# Shaping a nanobody interface against a DUF4224 protein

The target was a DUF4224 domain-containing protein from Alcaligenaceae: MPETSILLKRPELEELTGTKQPLRMAAWLERRHWVYEPPERRGEIPKVSRQHFEDRMSGKSTTPRRSGPRVDFFLTS

The starting binder was a 123-residue nanobody: QVQLVETGGGLVQAGGSLRLSCVASGGTFNFNIWGWFRQAPGKERDFVAGILWKLKGTYYQDSVKGRFTISRDNAKNTVYLQMNSLKPEDTAVYYCKALRPSPDDGPDDIEVWGRGTLVTVSS

Backbone model:
Amino acid sequence: MPETSILLKRPELEELTGTKQPLRMAAWLERRHWVYEPPERRGEIPKVSRQHFEDRMSGKSTTPRRSGPRVDFFLTS
Amino acid sequence: QVQLVETGGGLVQAGGSLRLSCVASGGTFNFNIWGWFRQAPGKERDFVAGILWKLKGTYYQDSVKGRFTISRDNAKNTVYLQMNSLKPEDTAVYYCKALRPSPDDGPDDIEVWGRGTLVTVSS
Repeated sequence: MPETSILLKRPELEELTGTKQPLRMAAWLERRHWVYEPPERRGEIPKVSRQHFEDRMSGKSTTPRRSGPRVDFFLTS
Repeated sequence: QVQLVETGGGLVQAGGSLRLSCVASGGTFNFNIWGWFRQAPGKERDFVAGILWKLKGTYYQDSVKGRFTISRDNAKNTVYLQMNSLKPEDTAVYYCKALRPSPDDGPDDIEVWGRGTLVTVSS
């Protein structure tokens, strides 16, 4: 299915982070050193770009952070 | 413990097809993100394809797009990799991986790897 959104949608973030709660989503992203923007208003989900998600899935975003291994989709070693 | 077992590897001529299966057993964990990786001799393990279990969104390394299809069968707790138009450079051990994210304050997402299945593509 073609995806037109530049940002991940709520169901995608729910599946990625294992939670429906925006604050816990943000905490999960922070601990694993994802690039995201925090919500501006209560109840908003964090903003994660679709490109960043795809790069993390495929290992293309192994650059300067080096906070984990070569990034076989979400490895933290 | 949850175990992942890959099957379906083997020897095939270039241009041929194989279907790999990855069956999960031995646990009650729900895994959200599944994928296939491969490791050719002397190389690092590389991502091949991934799938979100519930949403079924699929993701592919550029070199396999249009040739490989990842899918899943909920009733069988199985993820598949259909590999068509195989090339000698697809020769590798293929590994299945599953990930369950942990939303709690602990550091521990749960990840499981299979033991791998060898795919050899002859020219």

Numbering is sequential along each chain, not by an antibody scheme. At the start, the binder's CDR1 and CDR2 loops met the target helix bearing Glu15, while CDR3 reached target Trp28 and the basic Arg24, Arg31 and Arg32. Target Phe53, Met57, Phe73 and Phe74 offered a hydrophobic surface.

All structures and outcomes here were computed, not measured in a laboratory. Each candidate was built from and compared with the reference, the best design up to that point.

## 1. Leu55Val+Lys56Gly

With Leu55Val+Lys56Gly, predicted binding came out stronger than for the starting design. Val55 kept leucine's contacts with target Pro11 and Glu12 and its backbone hydrogen bond to Glu15, and added packing against Glu15. Binder position 56 made no lasting contact before or after, though glycine may have eased the turn. This candidate became the reference.

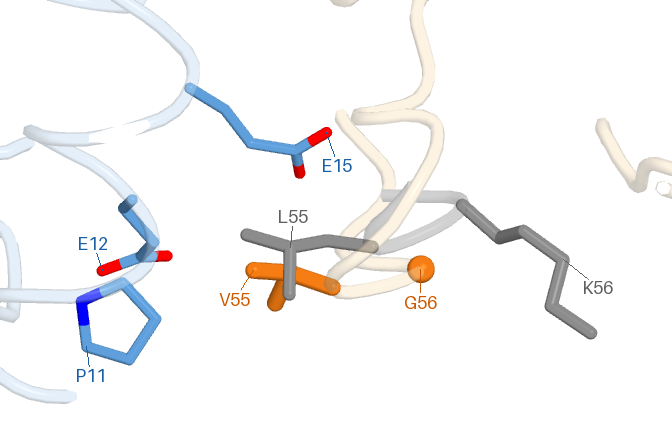
Leu55Val+Lys56Gly beside target Pro11, Glu12 and Glu15, with old side chains gray, new ones orange and target residues blue. In every panel, a dashed line is a polar contact in that particular model; the text counts only contacts that most of the models share.

## 2. Asn32Gly+Trp53His

The modelled complex bearing Asn32Gly+Trp53His was likely far looser than the reference. Both original residues had hydrogen-bonded to target Glu15, Asn32 through a side chain that glycine lacks. The candidate could not be placed reliably, leaving its contacts unknown.

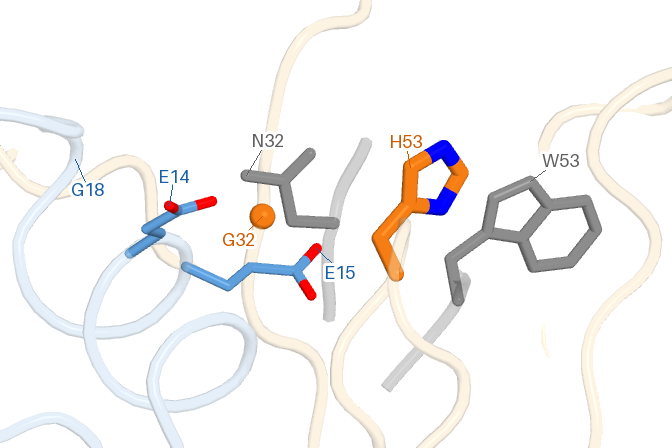
Asn32Gly+Trp53His near target Glu14, Glu15 and Gly18.

## 3. Ser102Tyr+Pro103Gln

After Ser102Tyr+Pro103Gln, predicted affinity was much lower. Serine's backbone hydrogen bond to target Arg32 vanished, and tyrosine only grazed the surface. Gln103 bonded to the backbone of target Thr17 but gave up proline's contacts with Gly18, Arg24 and Arg31, suggesting a poorer fit for CDR3.

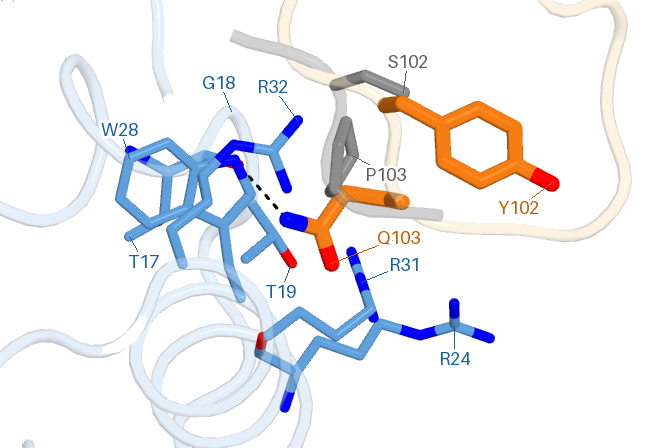
Ser102Tyr+Pro103Gln among target Thr17, Trp28, Arg31 and Arg32.

## 4. Trp53Lys+Asp104Tyr

The computed grip of the Trp53Lys+Asp104Tyr candidate loosened sharply. Lys53 preserved the backbone bond to target Glu15. Neutral Tyr104, however, merely rested against target Arg24, where aspartate had formed a salt bridge, and binder positions 103 and 104 lost their backbone bonds to target Arg31. The missing charge plausibly contributed.

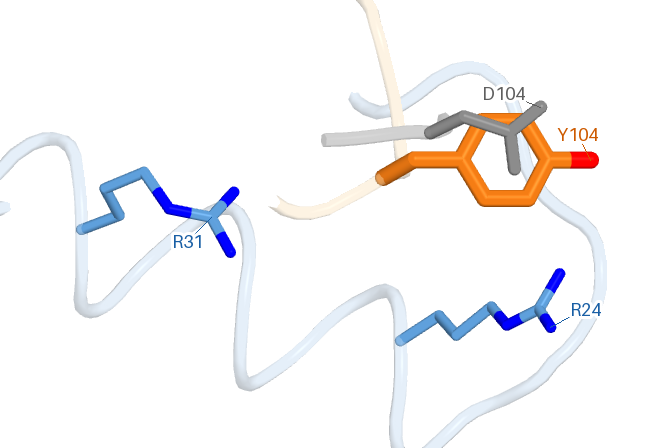
Asp104Tyr beside target Arg24 and Arg31.

## 5. Tyr59Lys+Ser102Pro

Grafting Tyr59Lys+Ser102Pro onto the reference greatly loosened its predicted grip, and no dependable pose emerged. Tyr59 had covered target Phe53, Glu54 and Met57, a largely nonpolar patch probably ill suited to lysine. Proline may also have distorted the backbone through which Ser102 bonded to target Arg32.

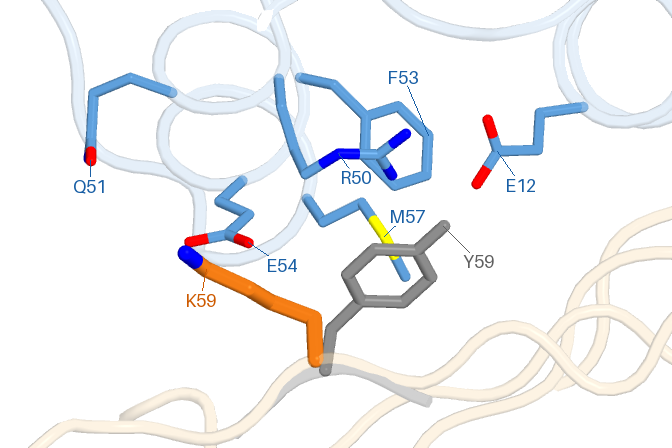
Tyr59Lys laid onto the reference pose near target Phe53, Glu54 and Met57.

## 6. Gly57Thr+Asp105Pro

With Gly57Thr+Asp105Pro, modelled binding came out stronger. Where glycine had made no steady contact, Thr57 packed against target Glu12 and hydrogen-bonded to it. Pro105 lay against target Arg31, as aspartate had, and perhaps stiffened CDR3. Together they apparently outweighed some lost contact with target Glu15 and Glu54. This candidate became the reference.

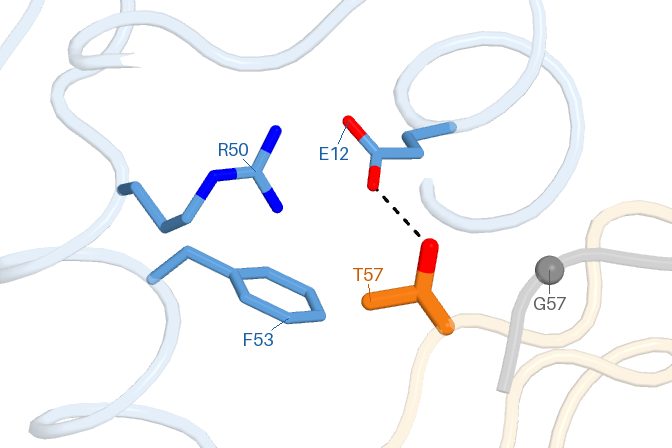
Gly57Thr near target Glu12, Arg50 and Phe53.

## 7. Trp53Tyr+Lys54Arg

The predicted complex bearing Trp53Tyr+Lys54Arg was about as tight as the reference, which was retained. Arg54 engaged target Glu15 as lysine had, and Tyr53 regained a backbone bond to it, while binder Pro101 lost contact with target Leu16. Bonds made through the backbone probably tolerated these conservative changes.

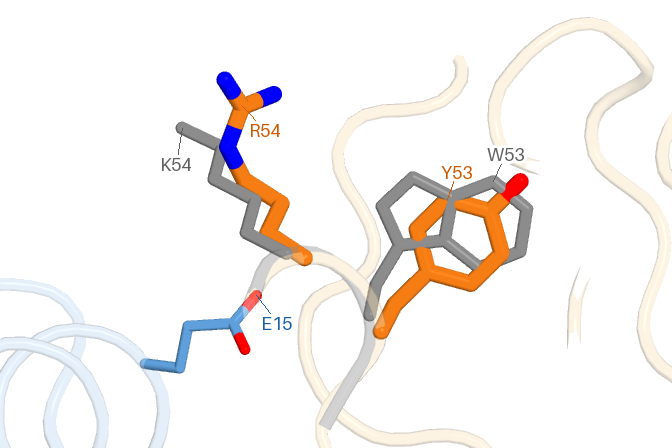
Trp53Tyr+Lys54Arg beside target Glu15.

## 8. Tyr59Asn+Pro103Ile

After Tyr59Asn+Pro103Ile, expected affinity fell steeply. Asn59 touched target Glu54 and Met57 but lost tyrosine's aromatic partner, Phe53. Ile103 only brushed the target's Thr17 to Thr19 loop and lacked proline's backbone bond to Arg31. Either loss could have mattered.

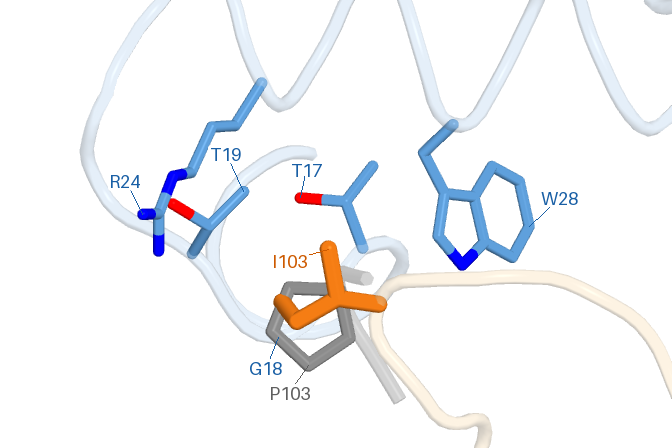
Pro103Ile near target Thr17, Gly18 and Thr19.

## 9. Leu52Phe+Pro103Met

The modelled grip of the Leu52Phe+Pro103Met candidate loosened. Phe52 kept leucine's partners, target Glu12, Glu15 and Phe53, while Met103 traded target Gly18, Thr19 and Arg31 for Trp28. The pose shifted, perhaps to accommodate the extra bulk, and binder Asp62 lost its salt bridge to target Lys60.

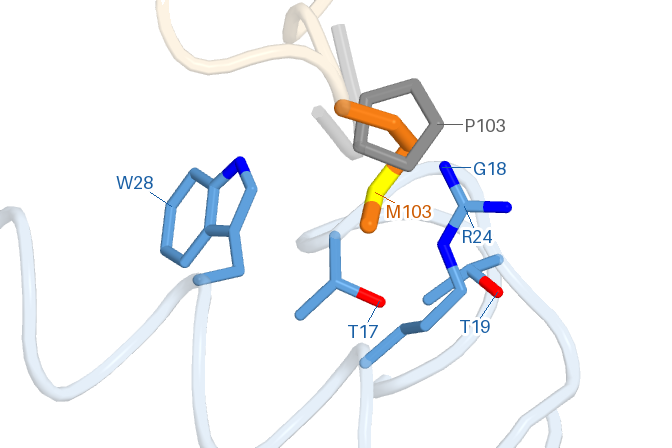
Pro103Met near target Thr19, Arg24 and Trp28.

## 10. Tyr59Ser+Pro101Asn

Introducing Tyr59Ser+Pro101Asn weakened the predicted grip. The small Ser59 reached target Met57 but no longer Phe53. Asn101 replaced proline's packing against target Leu16 and Thr17 with a hydrogen bond to the Leu16 backbone and contact with Trp28. These gains apparently did not repay the losses, which included binder Ser102's bond to target Arg32.

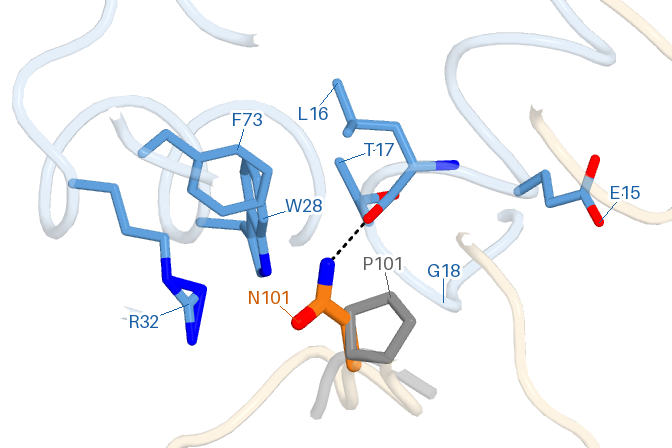
Pro101Asn near target Leu16, Thr17 and Trp28.

## 11. Val55Ile+Ser102Asp

With Val55Ile+Ser102Asp, computed binding came out weaker. Ile55 lost valine's contact with target Glu12, and Asp102 lost serine's backbone bonds to target Trp28 and Arg32. Despite the nearby arginines, the new acid formed no salt bridge, suggesting that opposite charge needed suitable geometry to help.

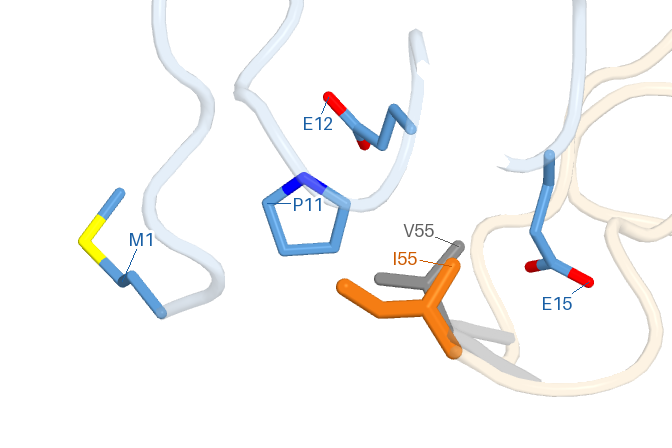
Val55Ile beside target Pro11, Glu12 and Glu15.

## 12. Pro103His+Asp109Gln

The complex bearing Pro103His+Asp109Gln was predicted to be looser. His103 hydrogen-bonded to target Arg24 and kept the backbone bond to Arg31, but left Gly18 and Thr19. Uncharged Gln109 forfeited aspartate's salt bridge to target Arg32 and found no stable partner.

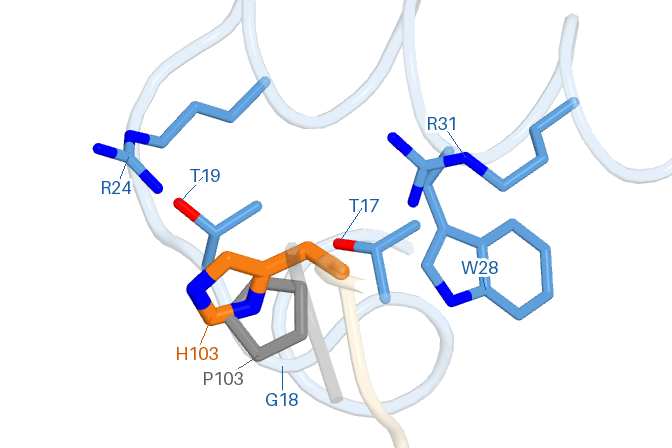
Pro103His near target Thr19, Arg24 and Arg31.

## 13. Leu52His+Asp109Ala

After Leu52His+Asp109Ala, computed affinity was far lower, and the binder's placement was uncertain. Alanine could not maintain a salt bridge to target Arg32, and polar histidine may have fitted poorly where leucine had nestled among target Glu12, Glu15 and Phe53.

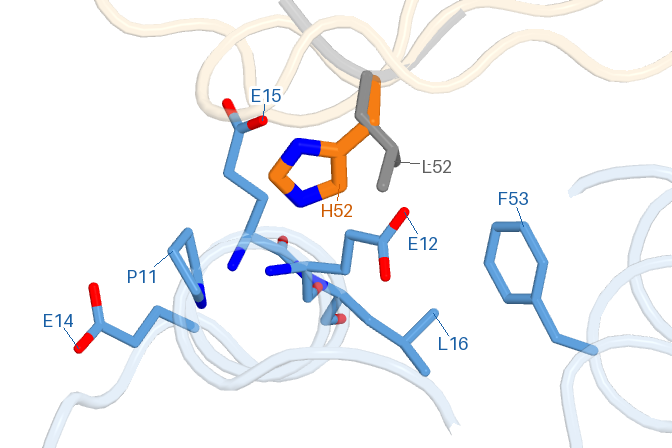
Leu52His laid onto the reference pose among target Glu12, Glu15 and Phe53.

## 14. Leu52Arg+Tyr59Ser

The predicted grip of the Leu52Arg+Tyr59Ser candidate loosened greatly, with no trustworthy pose. Arginine might seem a natural partner for target Glu12 and Glu15. Yet both replaced residues had leaned on target Phe53, and that hydrophobic cover was probably worth more than added charge.

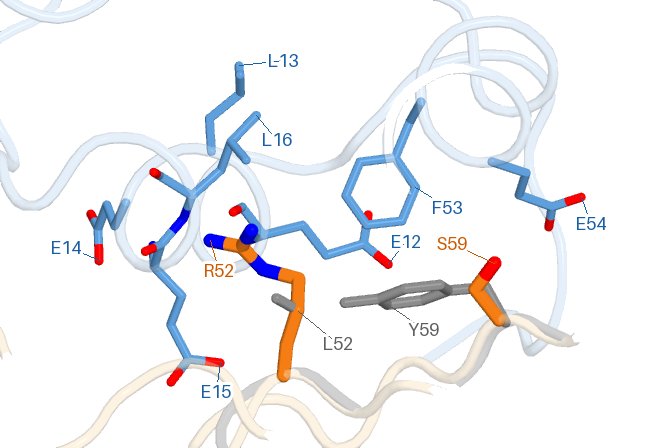
Leu52Arg+Tyr59Ser laid onto the reference pose near target Glu12, Glu15 and Phe53.

## 15. Lys54Phe+Pro103Val

Grafting Lys54Phe+Pro103Val onto the reference loosened its modelled grip. Phe54 reproduced lysine's contacts with target Glu15, whereas Val103 only skimmed proline's partners, target Gly18, Thr19, Arg24 and Arg31. This pointed toward the loss of proline, although that change was not tested alone.

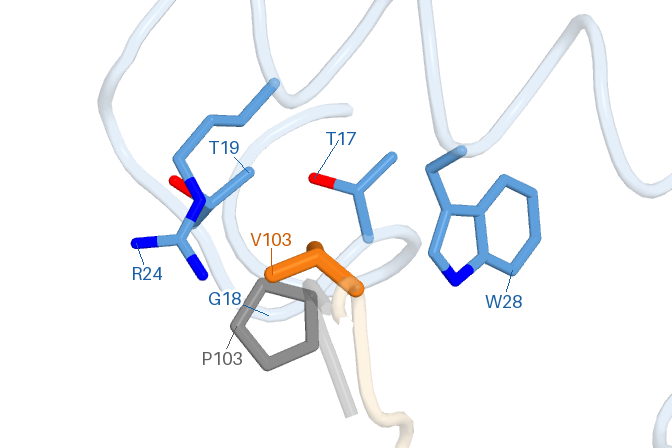
Pro103Val near target Gly18, Thr19 and Arg24.

## 16. Leu52Tyr+Thr57His

With Leu52Tyr+Thr57His, predicted binding came out far weaker. Tyr52 kept leucine's partners, and His57 bonded to target Glu3 as well as Glu12. However, the pose shifted, and binder Ile33 and Tyr59 lost target Met57. The larger side chains may have pushed the binder out of position.

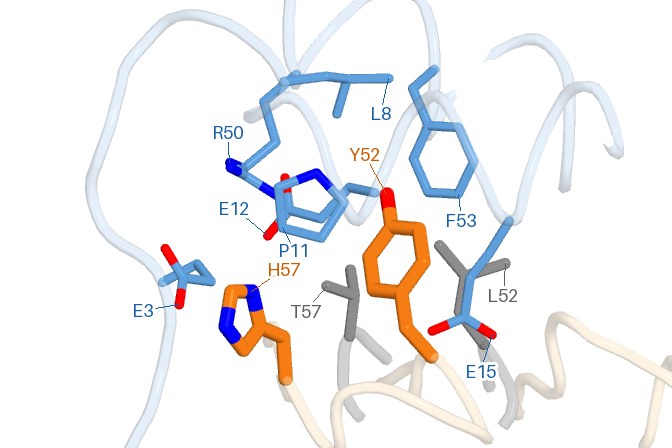
Leu52Tyr+Thr57His among target Glu3, Glu12, Glu15 and Phe53.

## 17. Leu52Pro+Tyr59Pro

The modelled complex bearing Leu52Pro+Tyr59Pro was likely much looser, and its geometry was unresolved. Both side chains that had covered target Phe53 were gone, and prolines, lacking a backbone NH, may have disrupted the strands around CDR2.

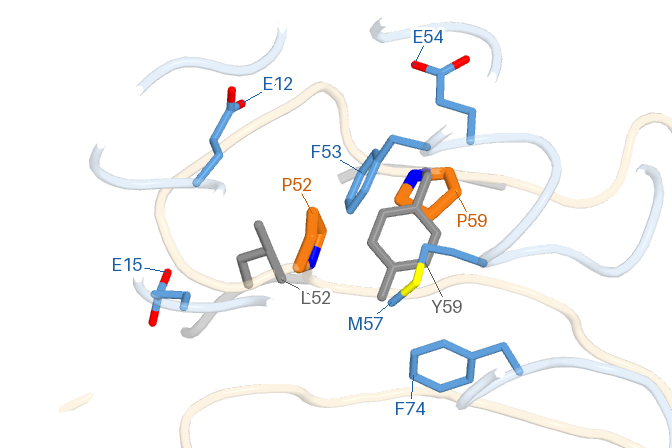
Leu52Pro+Tyr59Pro laid onto the reference pose near target Glu15, Phe53 and Met57.

## The best design and what the target favored

Candidate 6, carrying Leu55Val+Lys56Gly+Gly57Thr+Asp105Pro, was best overall, with a confidently modelled interface and far stronger predicted binding than the start: QVQLVETGGGLVQAGGSLRLSCVASGGTFNFNIWGWFRQAPGKERDFVAGILWKVGTTYYQDSVKGRFTISRDNAKNTVYLQMNSLKPEDTAVYYCKALRPSPDPGPDDIEVWGRGTLVTVSS

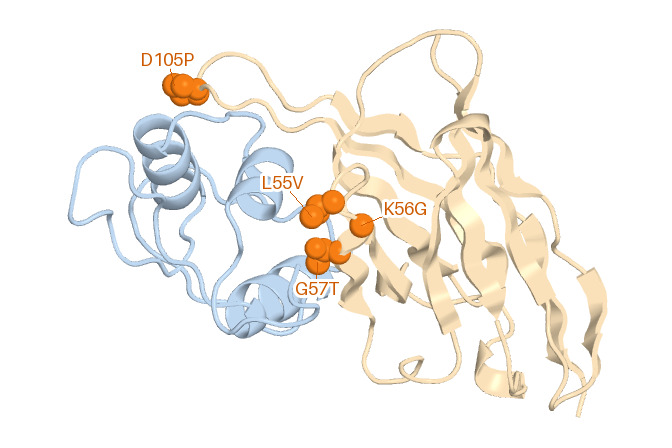
The final complex, with the target pale blue, the binder pale orange and side chains differing from the start as orange spheres.

Because changes came in pairs, preferences at single positions remained inferences. Against the target's Glu12 and Glu15 helix, the predictions favored a compact CDR2 with Val55, Gly56 and a hydrogen-bonding Thr57, supported by binder Asn32. They favored medium-sized, nonpolar Leu52 and aromatic Tyr59 over target Phe53, with the unvaried binder Ile33 covering nearby hydrophobic residues.

In CDR3, they favored prolines at 101, 103 and 105, a small Ser102 bonding through its backbone, and acidic Asp104 and Asp109 facing target Arg24 and Arg32. They disfavored candidates that replaced binder Pro103, neutralized those acids, removed the ring at binder position 59, or put an aromatic residue, a charge or a proline at binder position 52.